User: The target is small ribosomal subunit protein bS18 from Frankiaceae: MTNRQRRPVKNPRKKPDILIERGITYVDYKDTALLRMFISDRGKIRSRRVTGLTPKQHREIARAIKNAREMALLPYSTRPR

The starting antibody Fv, numbered sequentially along each chain, is: VH: QVQLQQSRAELARPGASVKMSCKASGYTFSKGVIQWVKQRPGQALEWIGYIIIAKDEVKNNQKFKDKATLTADKSSSTAYMQLSSLTSDDSAVYYCARLGRNTDYWGQGTTLTVSS VL: DIVLTQSPAILSVTPGDSVSLSCRASQSIDFRLHWYQQRSHESPRLLITYTNIRASGIPSRFSGNGSGTDFTLNINSVETEDFGMYFCQQTSSGNKTFGGGTKLEIK

Predicted starting complex, target first:
Amino acid sequence: MTNRQRRPVKNPRKKPDILIERGITYVDYKDTALLRMFISDRGKIRSRRVTGLTPKQHREIARAIKNAREMALLPYSTRPR
Amino acid sequence: QVQLQQSRAELARPGASVKMSCKASGYTFSKGVIQWVKQRPGQALEWIGYIIIAKDEVKNNQKFKDKATLTADKSSSTAYMQLSSLTSDDSAVYYCARLGRNTDYWGQGTTLTVSS
Amino acid sequence: DIVLTQSPAILSVTPGDSVSLSCRASQSIDFRLHWYQQRSHESPRLLITYTNIRASGIPSRFSGNGSGTDFTLNINSVETEDFGMYFCQQTSSGNKTFGGGTKLEIK
Repeated sequence: MTNRQRRPVKNPRKKPDILIERGITYVDYKDTALLRMFISDRGKIRSRRVTGLTPKQHREIARAIKNAREMALLPYSTRPR
Repeated sequence: QVQLQQSRAELARPGASVKMSCKASGYTFSKGVIQWVKQRPGQALEWIGYIIIAKDEVKNNQKFKDKATLTADKSSSTAYMQLSSLTSDDSAVYYCARLGRNTDYWGQGTTLTVSS
Repeated sequence: DIVLTQSPAILSVTPGDSVSLSCRASQSIDFRLHWYQQRSHESPRLLITYTNIRASGIPSRFSGNGSGTDFTLNINSVETEDFGMYFCQQTSSGNKTFGGGTKLEIK
């Protein structure tokens, strides 16, 4: 079934920007505690849809998480906590 | 380091208004977000709203839209909340808090008693 | 508004016990669930933000997990300073809400 609009998209609500939600006006991309806000329980980087980040912010956060993982400051593998 | 000092306890009559203060220190006030929370004795916390100081932008809980007015004075590093048309339901402790990335900083609370 | 239901309302334990506190949301809140502690006569204190991130200065005996609608705060080996109220908060919607609280008390 290839119907482009199988059901109406109920005005997909822009989630509040998670940075603004925590009152964060400056992002230190070496701040691993901040970066953990963008990582799920299984260690995956959360999508823009759930974080409310702009594409640029998301790319910068994702790169920072990759760097922190290479420095052994954040986990790679997913696992329940 | 980060400190929020709230104004003293208030005693008011029904129908009156009160204005509480929350004086901040230890950070750049204009870059902060101050939220306000209500707690009646023995009850849960209720979110009233927050003010984004740099933008002078307020987001309210709809329940408090006509009850609470949030403002700030950047020159004195002080946030304010005015409660209007007071009733006994407004008797509570009111907290201000500065939202932070890894923790929040809370004031000590201001107790409001509305004698009916 | 999104309703958060906390259970149990009261949890009586002996220091050294490990406990789990539940918070259930009336609709999915993704990961935007936060835990606060409030000791008697004190201001609230952030314990856990975004489901499982400990706030600054919070001991490792506190942890959180969950997703969607079901969330848990775990306290490993309760200490005497841990007694008090625990509230969950959701920030998924523009109208933030708190749960009704769980009182952790000494048995």

Expert: All structures and binding effects described here are computed predictions, not laboratory measurements.

User: The first trial is heavy R101S/N102L. Heavy Arg101 rests against target Ile24 and pairs with target Asp31, while heavy Asn102 grazes target Ala33. What happens?

Expert: Predicted binding is improved, so this becomes the parent sequence, the basis for further mutations. The serine keeps the Ile24 contact without the salt bridge, and the leucine settles against Ala33. Added nonpolar contact may help, but neither mutation is tested alone.

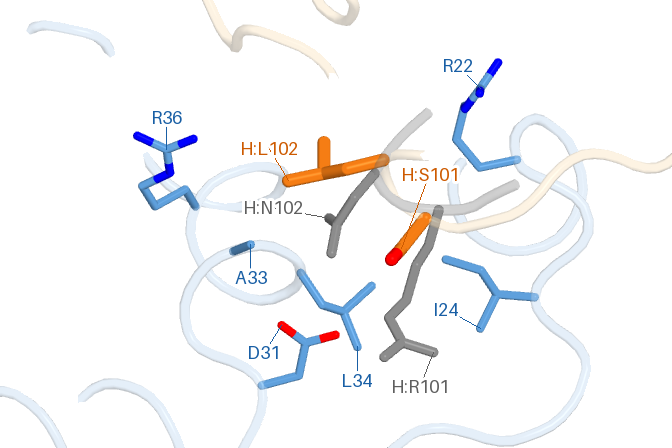
Heavy R101S/N102L, with old side chains gray, new ones orange, and target residues including Ile24, Asp31 and Ala33 blue. Only one of the repeated predictions is pictured each time, with dashes for its possible hydrogen bonds; the text goes by what most predictions agree on, which may be fewer bonds.

User: What about heavy Y50L with light R32S? The tyrosine touches target Ile20. The arginine pairs with target Glu21 and hydrogen-bonds to the target backbone at Pro16, Val50 and Thr51.

Expert: The pair is expected to hurt and is dropped. Neither replacement holds a steady target contact, and losing the arginine's hydrogen bonds is one plausible cost.

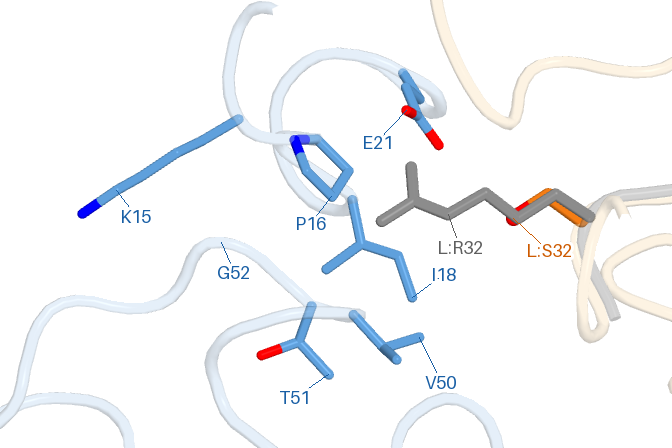
Light R32S beside target Pro16, Glu21, Val50 and Thr51.

User: Next is heavy G100D/T103Q with light R32M/I53Y. The glycine's backbone bonds to target Arg22, which the threonine skims. The arginine holds the target backbone, and the isoleucine meets target Arg36 and Met37.

Expert: Predicted binding is essentially unchanged, so the parent sequence stays. Heavy Asp100 loses the glycine's bonds, but heavy Gln103 makes a backbone bond to target Arg22. Light Met32 lies against target Ile18 and Val50, and light Tyr53 bonds to the backbone of target Arg36. Gains and losses may cancel.

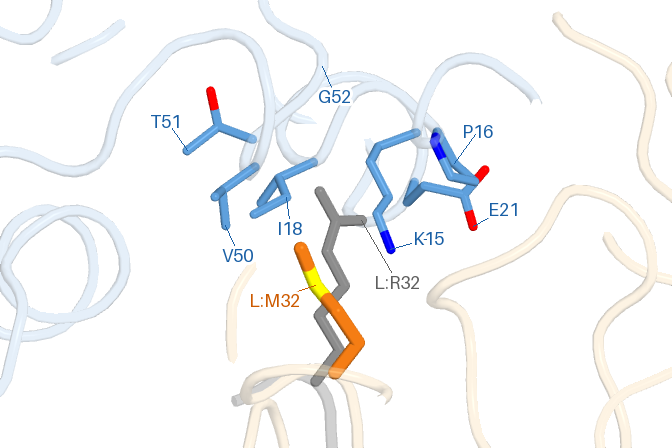
Light R32M near target Pro16, Ile18 and Val50.

User: And light T49D? This framework threonine only brushes target Arg22.

Expert: It comes out far ahead in the prediction and joins the parent sequence. The aspartate forms a salt bridge with Arg22, and heavy Tyr50 shifts from target Ile20 to Glu21. Placing a negative charge beside the target's arginine probably drives the gain.

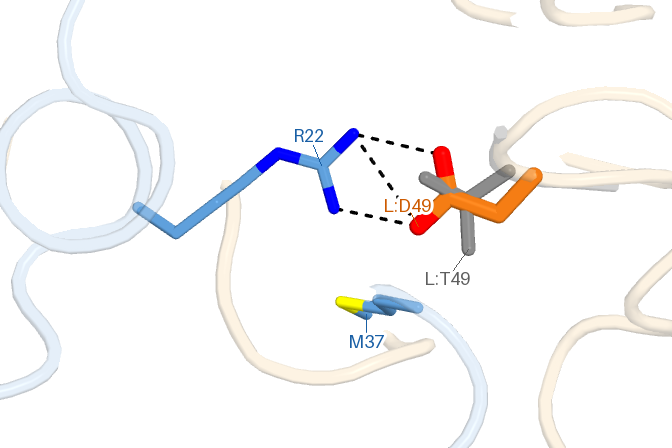
Light T49D with target Arg22 and Met37.

User: How does heavy V33N/L102M with light T91L/S92E fare? The valine skims target Ile20 through Gly23, and the leucine contacts target Ala33 and Met37. The threonine grazes target Pro16, and the serine bonds to target Lys15.

Expert: The set is computed to be unfavorable and is discarded. Heavy Asn33 gains bonds to the target backbone and light Glu92 pairs with target Lys15, but heavy Met102 makes only faint contact. Lost packing may outweigh the polar gains.

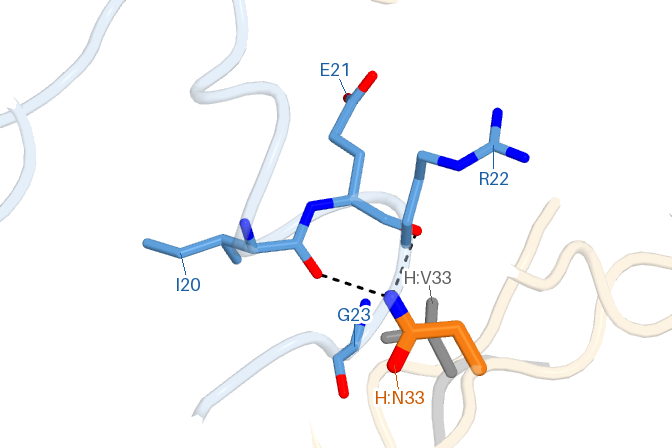
Heavy V33N alongside target Ile20, Glu21, Arg22 and Gly23.

User: Consider light Y50D/N52D. The tyrosine lies against target Ile18, Arg22 and Met37, and the asparagine bonds to target Asp41.

Expert: This is predicted to be very harmful and is not kept. No reliable bound arrangement emerges, so new contacts are unknown. Plausibly, one aspartate strips a nonpolar patch of its partner while the other repels Asp41.

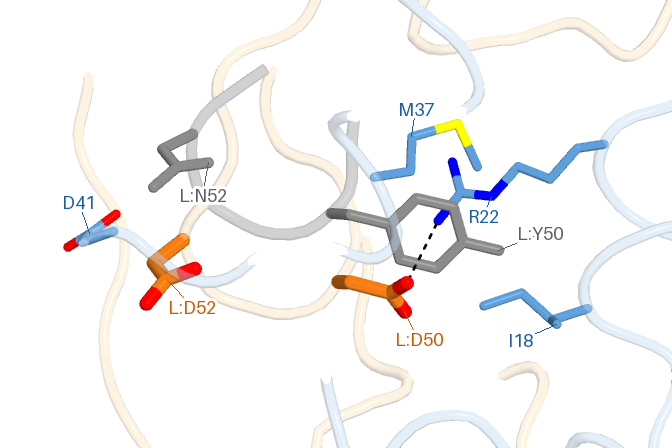
Light Y50D/N52D with target Ile18, Arg22, Met37 and Asp41.

User: What does light F31D do? The phenylalanine sits against target Ile18, Arg46 and Val50.

Expert: Predicted binding is sharply reduced, so phenylalanine stays. The aspartate pairs with Arg46 but gives up Ile18 and Val50. A salt bridge apparently cannot replace the ring's hydrophobic packing.

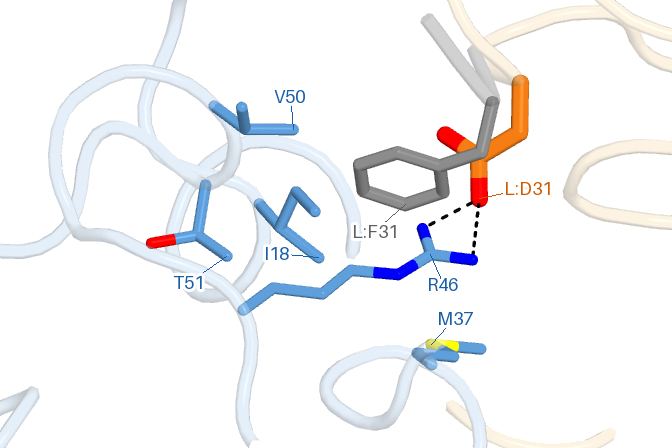
Light F31D among target Ile18, Arg46 and Val50.

User: Now take heavy L99I/L102N with light Y50H/G94D. Heavy Leu99 grazes target Arg22, and heavy Leu102 meets target Ala33 and Met37. The tyrosine contacts target Ile18, Arg22 and Met37, and the glycine skims target Pro16.

Expert: Together they are expected to help, and all four enter the parent sequence. Heavy Ile99 now presses against target Arg22, light His50 retains target Ile18 and Met37, and the restored heavy Asn102 touches target Ala33. Light Asp94 remains peripheral. The contacts do not clearly explain the gain or single out one mutation.

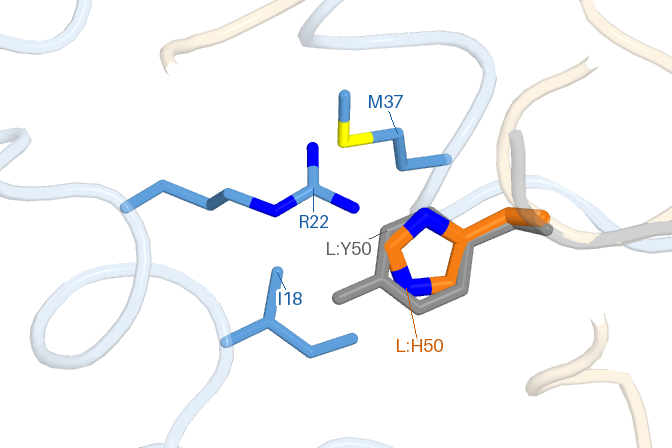
Light Y50H beside target Ile18, Arg22 and Met37.

User: What of heavy Y50E with light D49E? The tyrosine hydrogen-bonds to target Glu21, and the aspartate pairs with target Arg22.

Expert: This trial comes out behind in the prediction and is set aside. Light Glu49 preserves the salt bridge, but heavy Glu50 lands near target Glu21. Repulsion between those acids is a likely contributor.

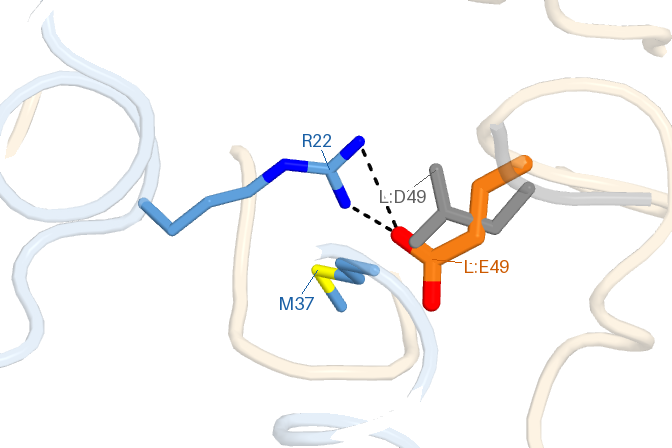
Light D49E near target Arg22 and Met37.

User: And heavy K31L with light N52S? The lysine hardly reaches target Gly23, while the asparagine bonds to target Asp41.

Expert: The pair is predicted to be harmless but is not adopted. The leucine stays marginal and the serine loses the Asp41 bond, suggesting that bond is dispensable.

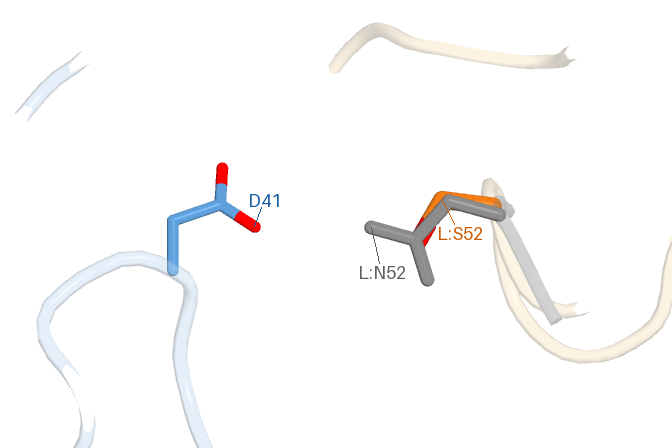
Light N52S with target Asp41.

User: Next comes heavy I99F with light D30N/S92A/S93N. The isoleucine contacts target Arg22. Light Asp30 and Ser92 make polar contacts with target Lys15, and light Ser93 brushes target Pro16.

Expert: Predicted binding is about the same, and the parent sequence stands. The salt bridge and hydrogen bond to Lys15 disappear, though light Ala92 touches it, and the phenylalanine only skims Arg22. Those contacts may matter little, or a new bond from heavy Gln35 to the backbone of target Glu21 may compensate.

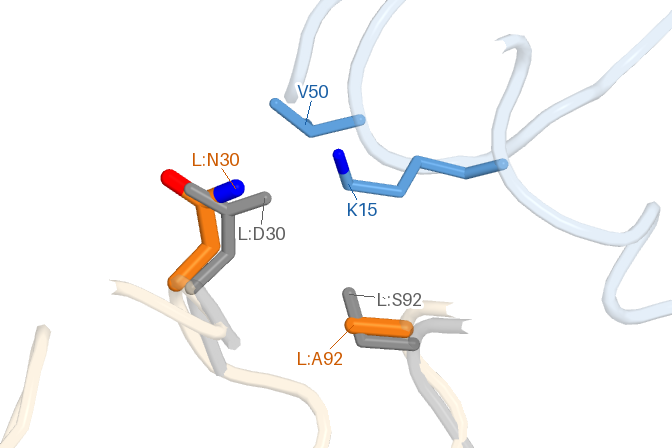
Light D30N/S92A beside target Lys15 and Val50.

User: How about heavy Y50S with light S93L? The tyrosine bonds to target Glu21, and the serine grazes target Pro16.

Expert: These are computed to be neutral and are not carried forward. Heavy Ser50 has no lasting contact, and light Leu93 remains marginal. Heavy Lys59 now pairs with target Glu21, perhaps standing in for the tyrosine.

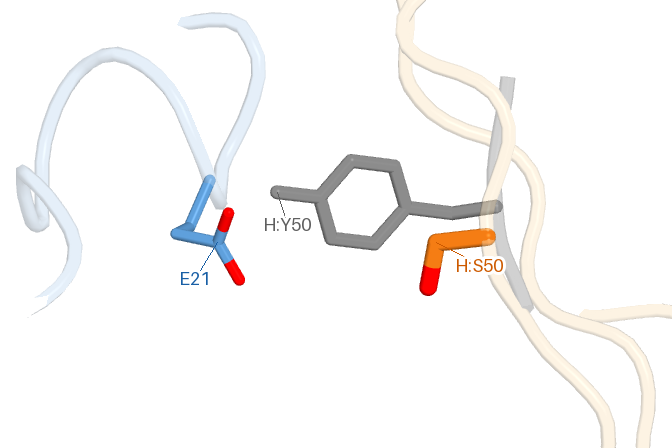
Heavy Y50S near target Glu21.

User: What happens with light T91I/S93A? Both residues skim target Pro16, and the threonine also brushes target Glu21.

Expert: Predicted binding is reduced, so both are dropped. Their contacts hardly change and leave the result unexplained.

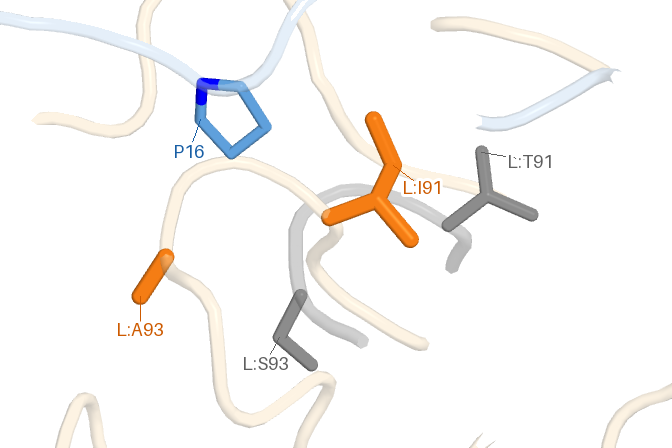
Light T91I/S93A with target Pro16.

User: And light R32F? The arginine lies against target Pro16 and Ile18 and bonds to the target backbone at Pro16, Val50 and Thr51.

Expert: It is expected to hurt, and arginine stays. The ring contacts Ile18 and Val50 but makes none of those bonds, and it may fit less easily than a flexible chain.

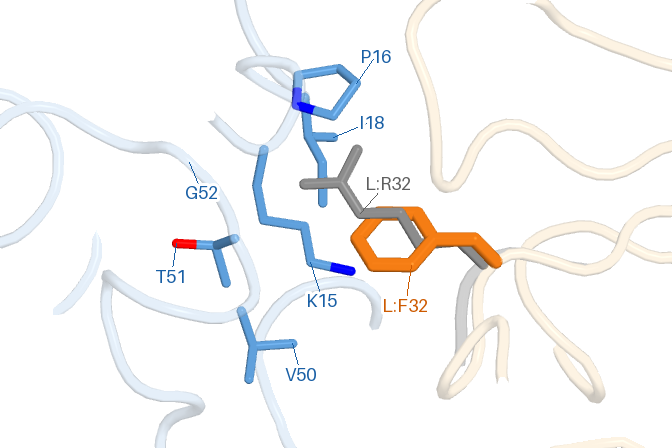
Light R32F among target Pro16, Ile18, Val50 and Thr51.

User: What about light F31W, where the phenylalanine meets target Ile18, Arg46 and Val50?

Expert: Tryptophan is predicted to be harmless, though it is not adopted. It keeps those contacts, reaches target Thr51 and bonds to the backbone of target Met37. Either ring seems to supply the packing this patch needs.

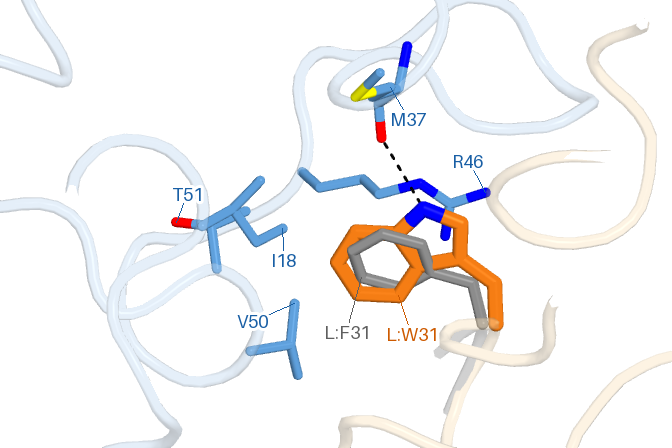
Light F31W with target Ile18, Met37, Arg46, Val50 and Thr51.

User: How does light R32K fare, given the arginine's bonds to the target backbone at Pro16, Val50 and Thr51?

Expert: It comes out about level in the prediction, leaving the parent sequence as it is. Lysine keeps the Val50 bond and touches target Ile18. A long, flexible side chain appears sufficient without the full set of bonds.

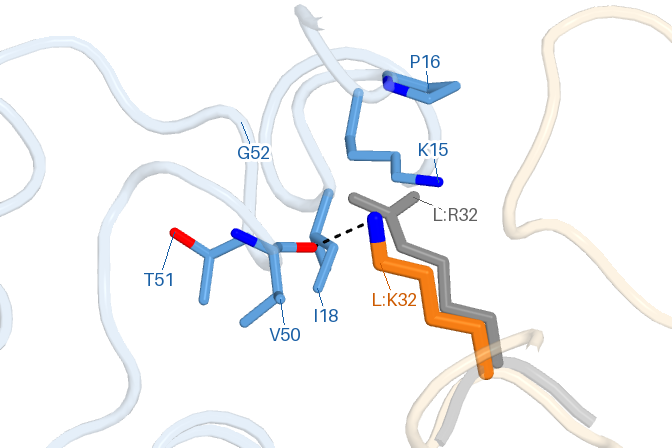
Light R32K near target Pro16, Ile18, Val50 and Thr51.

User: And light R32Y, replacing that same backbone-binding arginine?

Expert: Tyrosine is computed to be unfavorable and is not kept. It touches target Ile18 and Val50 and, like lysine, bonds to the Val50 backbone. That points to the bulky, rigid ring as the likelier problem.

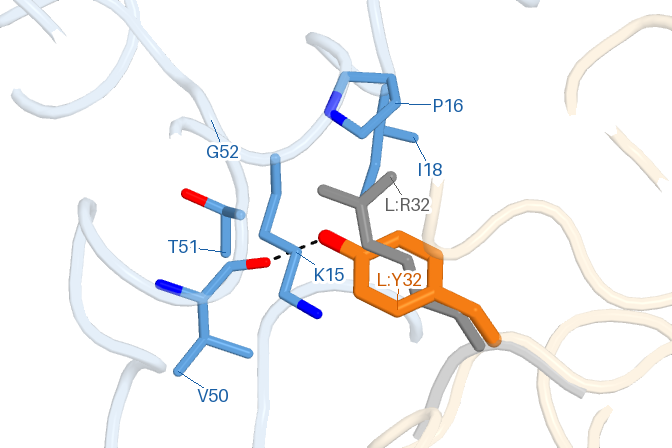
Light R32Y beside target Pro16, Ile18, Val50 and Thr51.

User: What about heavy Y50W with light F31E? The tyrosine bonds to target Glu21, and the phenylalanine covers target Ile18, Arg46 and Val50.

Expert: The pair falls far behind in the prediction and is discarded. The tryptophan touches Glu21 without a hydrogen bond, while the glutamate pairs with Arg46 but loses Ile18 and Val50. The resemblance to light F31D suggests that losing the phenylalanine is the main cost.

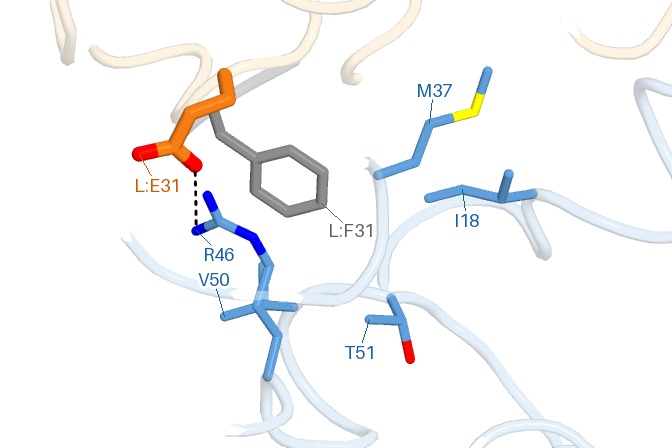
Light F31E among target Ile18, Arg46 and Val50.

User: Which design is best overall?

Expert: It carries heavy L99I/R101S and light T49D/Y50H/G94D, and is predicted to bind far better than the start, with a confidently modelled interface. Its sequence is: VH: QVQLQQSRAELARPGASVKMSCKASGYTFSKGVIQWVKQRPGQALEWIGYIIIAKDEVKNNQKFKDKATLTADKSSSTAYMQLSSLTSDDSAVYYCARIGSNTDYWGQGTTLTVSS VL: DIVLTQSPAILSVTPGDSVSLSCRASQSIDFRLHWYQQRSHESPRLLIDHTNIRASGIPSRFSGNGSGTDFTLNINSVETEDFGMYFCQQTSSDNKTFGGGTKLEIK

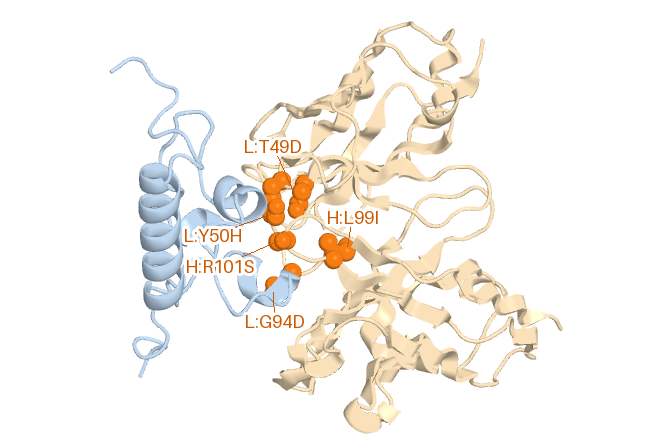
The whole final complex, with the target pale blue, the binder pale orange and side chains that differ from the start as orange spheres.

User: What does this target want from a binder?

Expert: The predictions favor an aspartate at light 49 to pair with target Arg22, the clearest single gain. They also favor an aromatic ring at light 31, phenylalanine or tryptophan, against target Ile18, Arg46 and Val50. Light 32 suits a long, flexible arginine or lysine that reaches the target backbone, while methionine is tolerated in one combination. Histidine or tyrosine at light 50 covers target Ile18 and Met37, and heavy 99 to 102 support the interface around target Arg22, Asp31 and Ala33. Polar contacts with target Lys15 and Asp41 appear more negotiable.

The predictions disfavor acids at light 31, even when they gain a salt bridge, and aromatic rings at light 32. With less certainty, because these mutations come in combinations, they also disfavor aspartates at light 50 and 52, an acid at heavy 50 beside target Glu21, serine at light 32, and larger nonpolar side chains at light 91.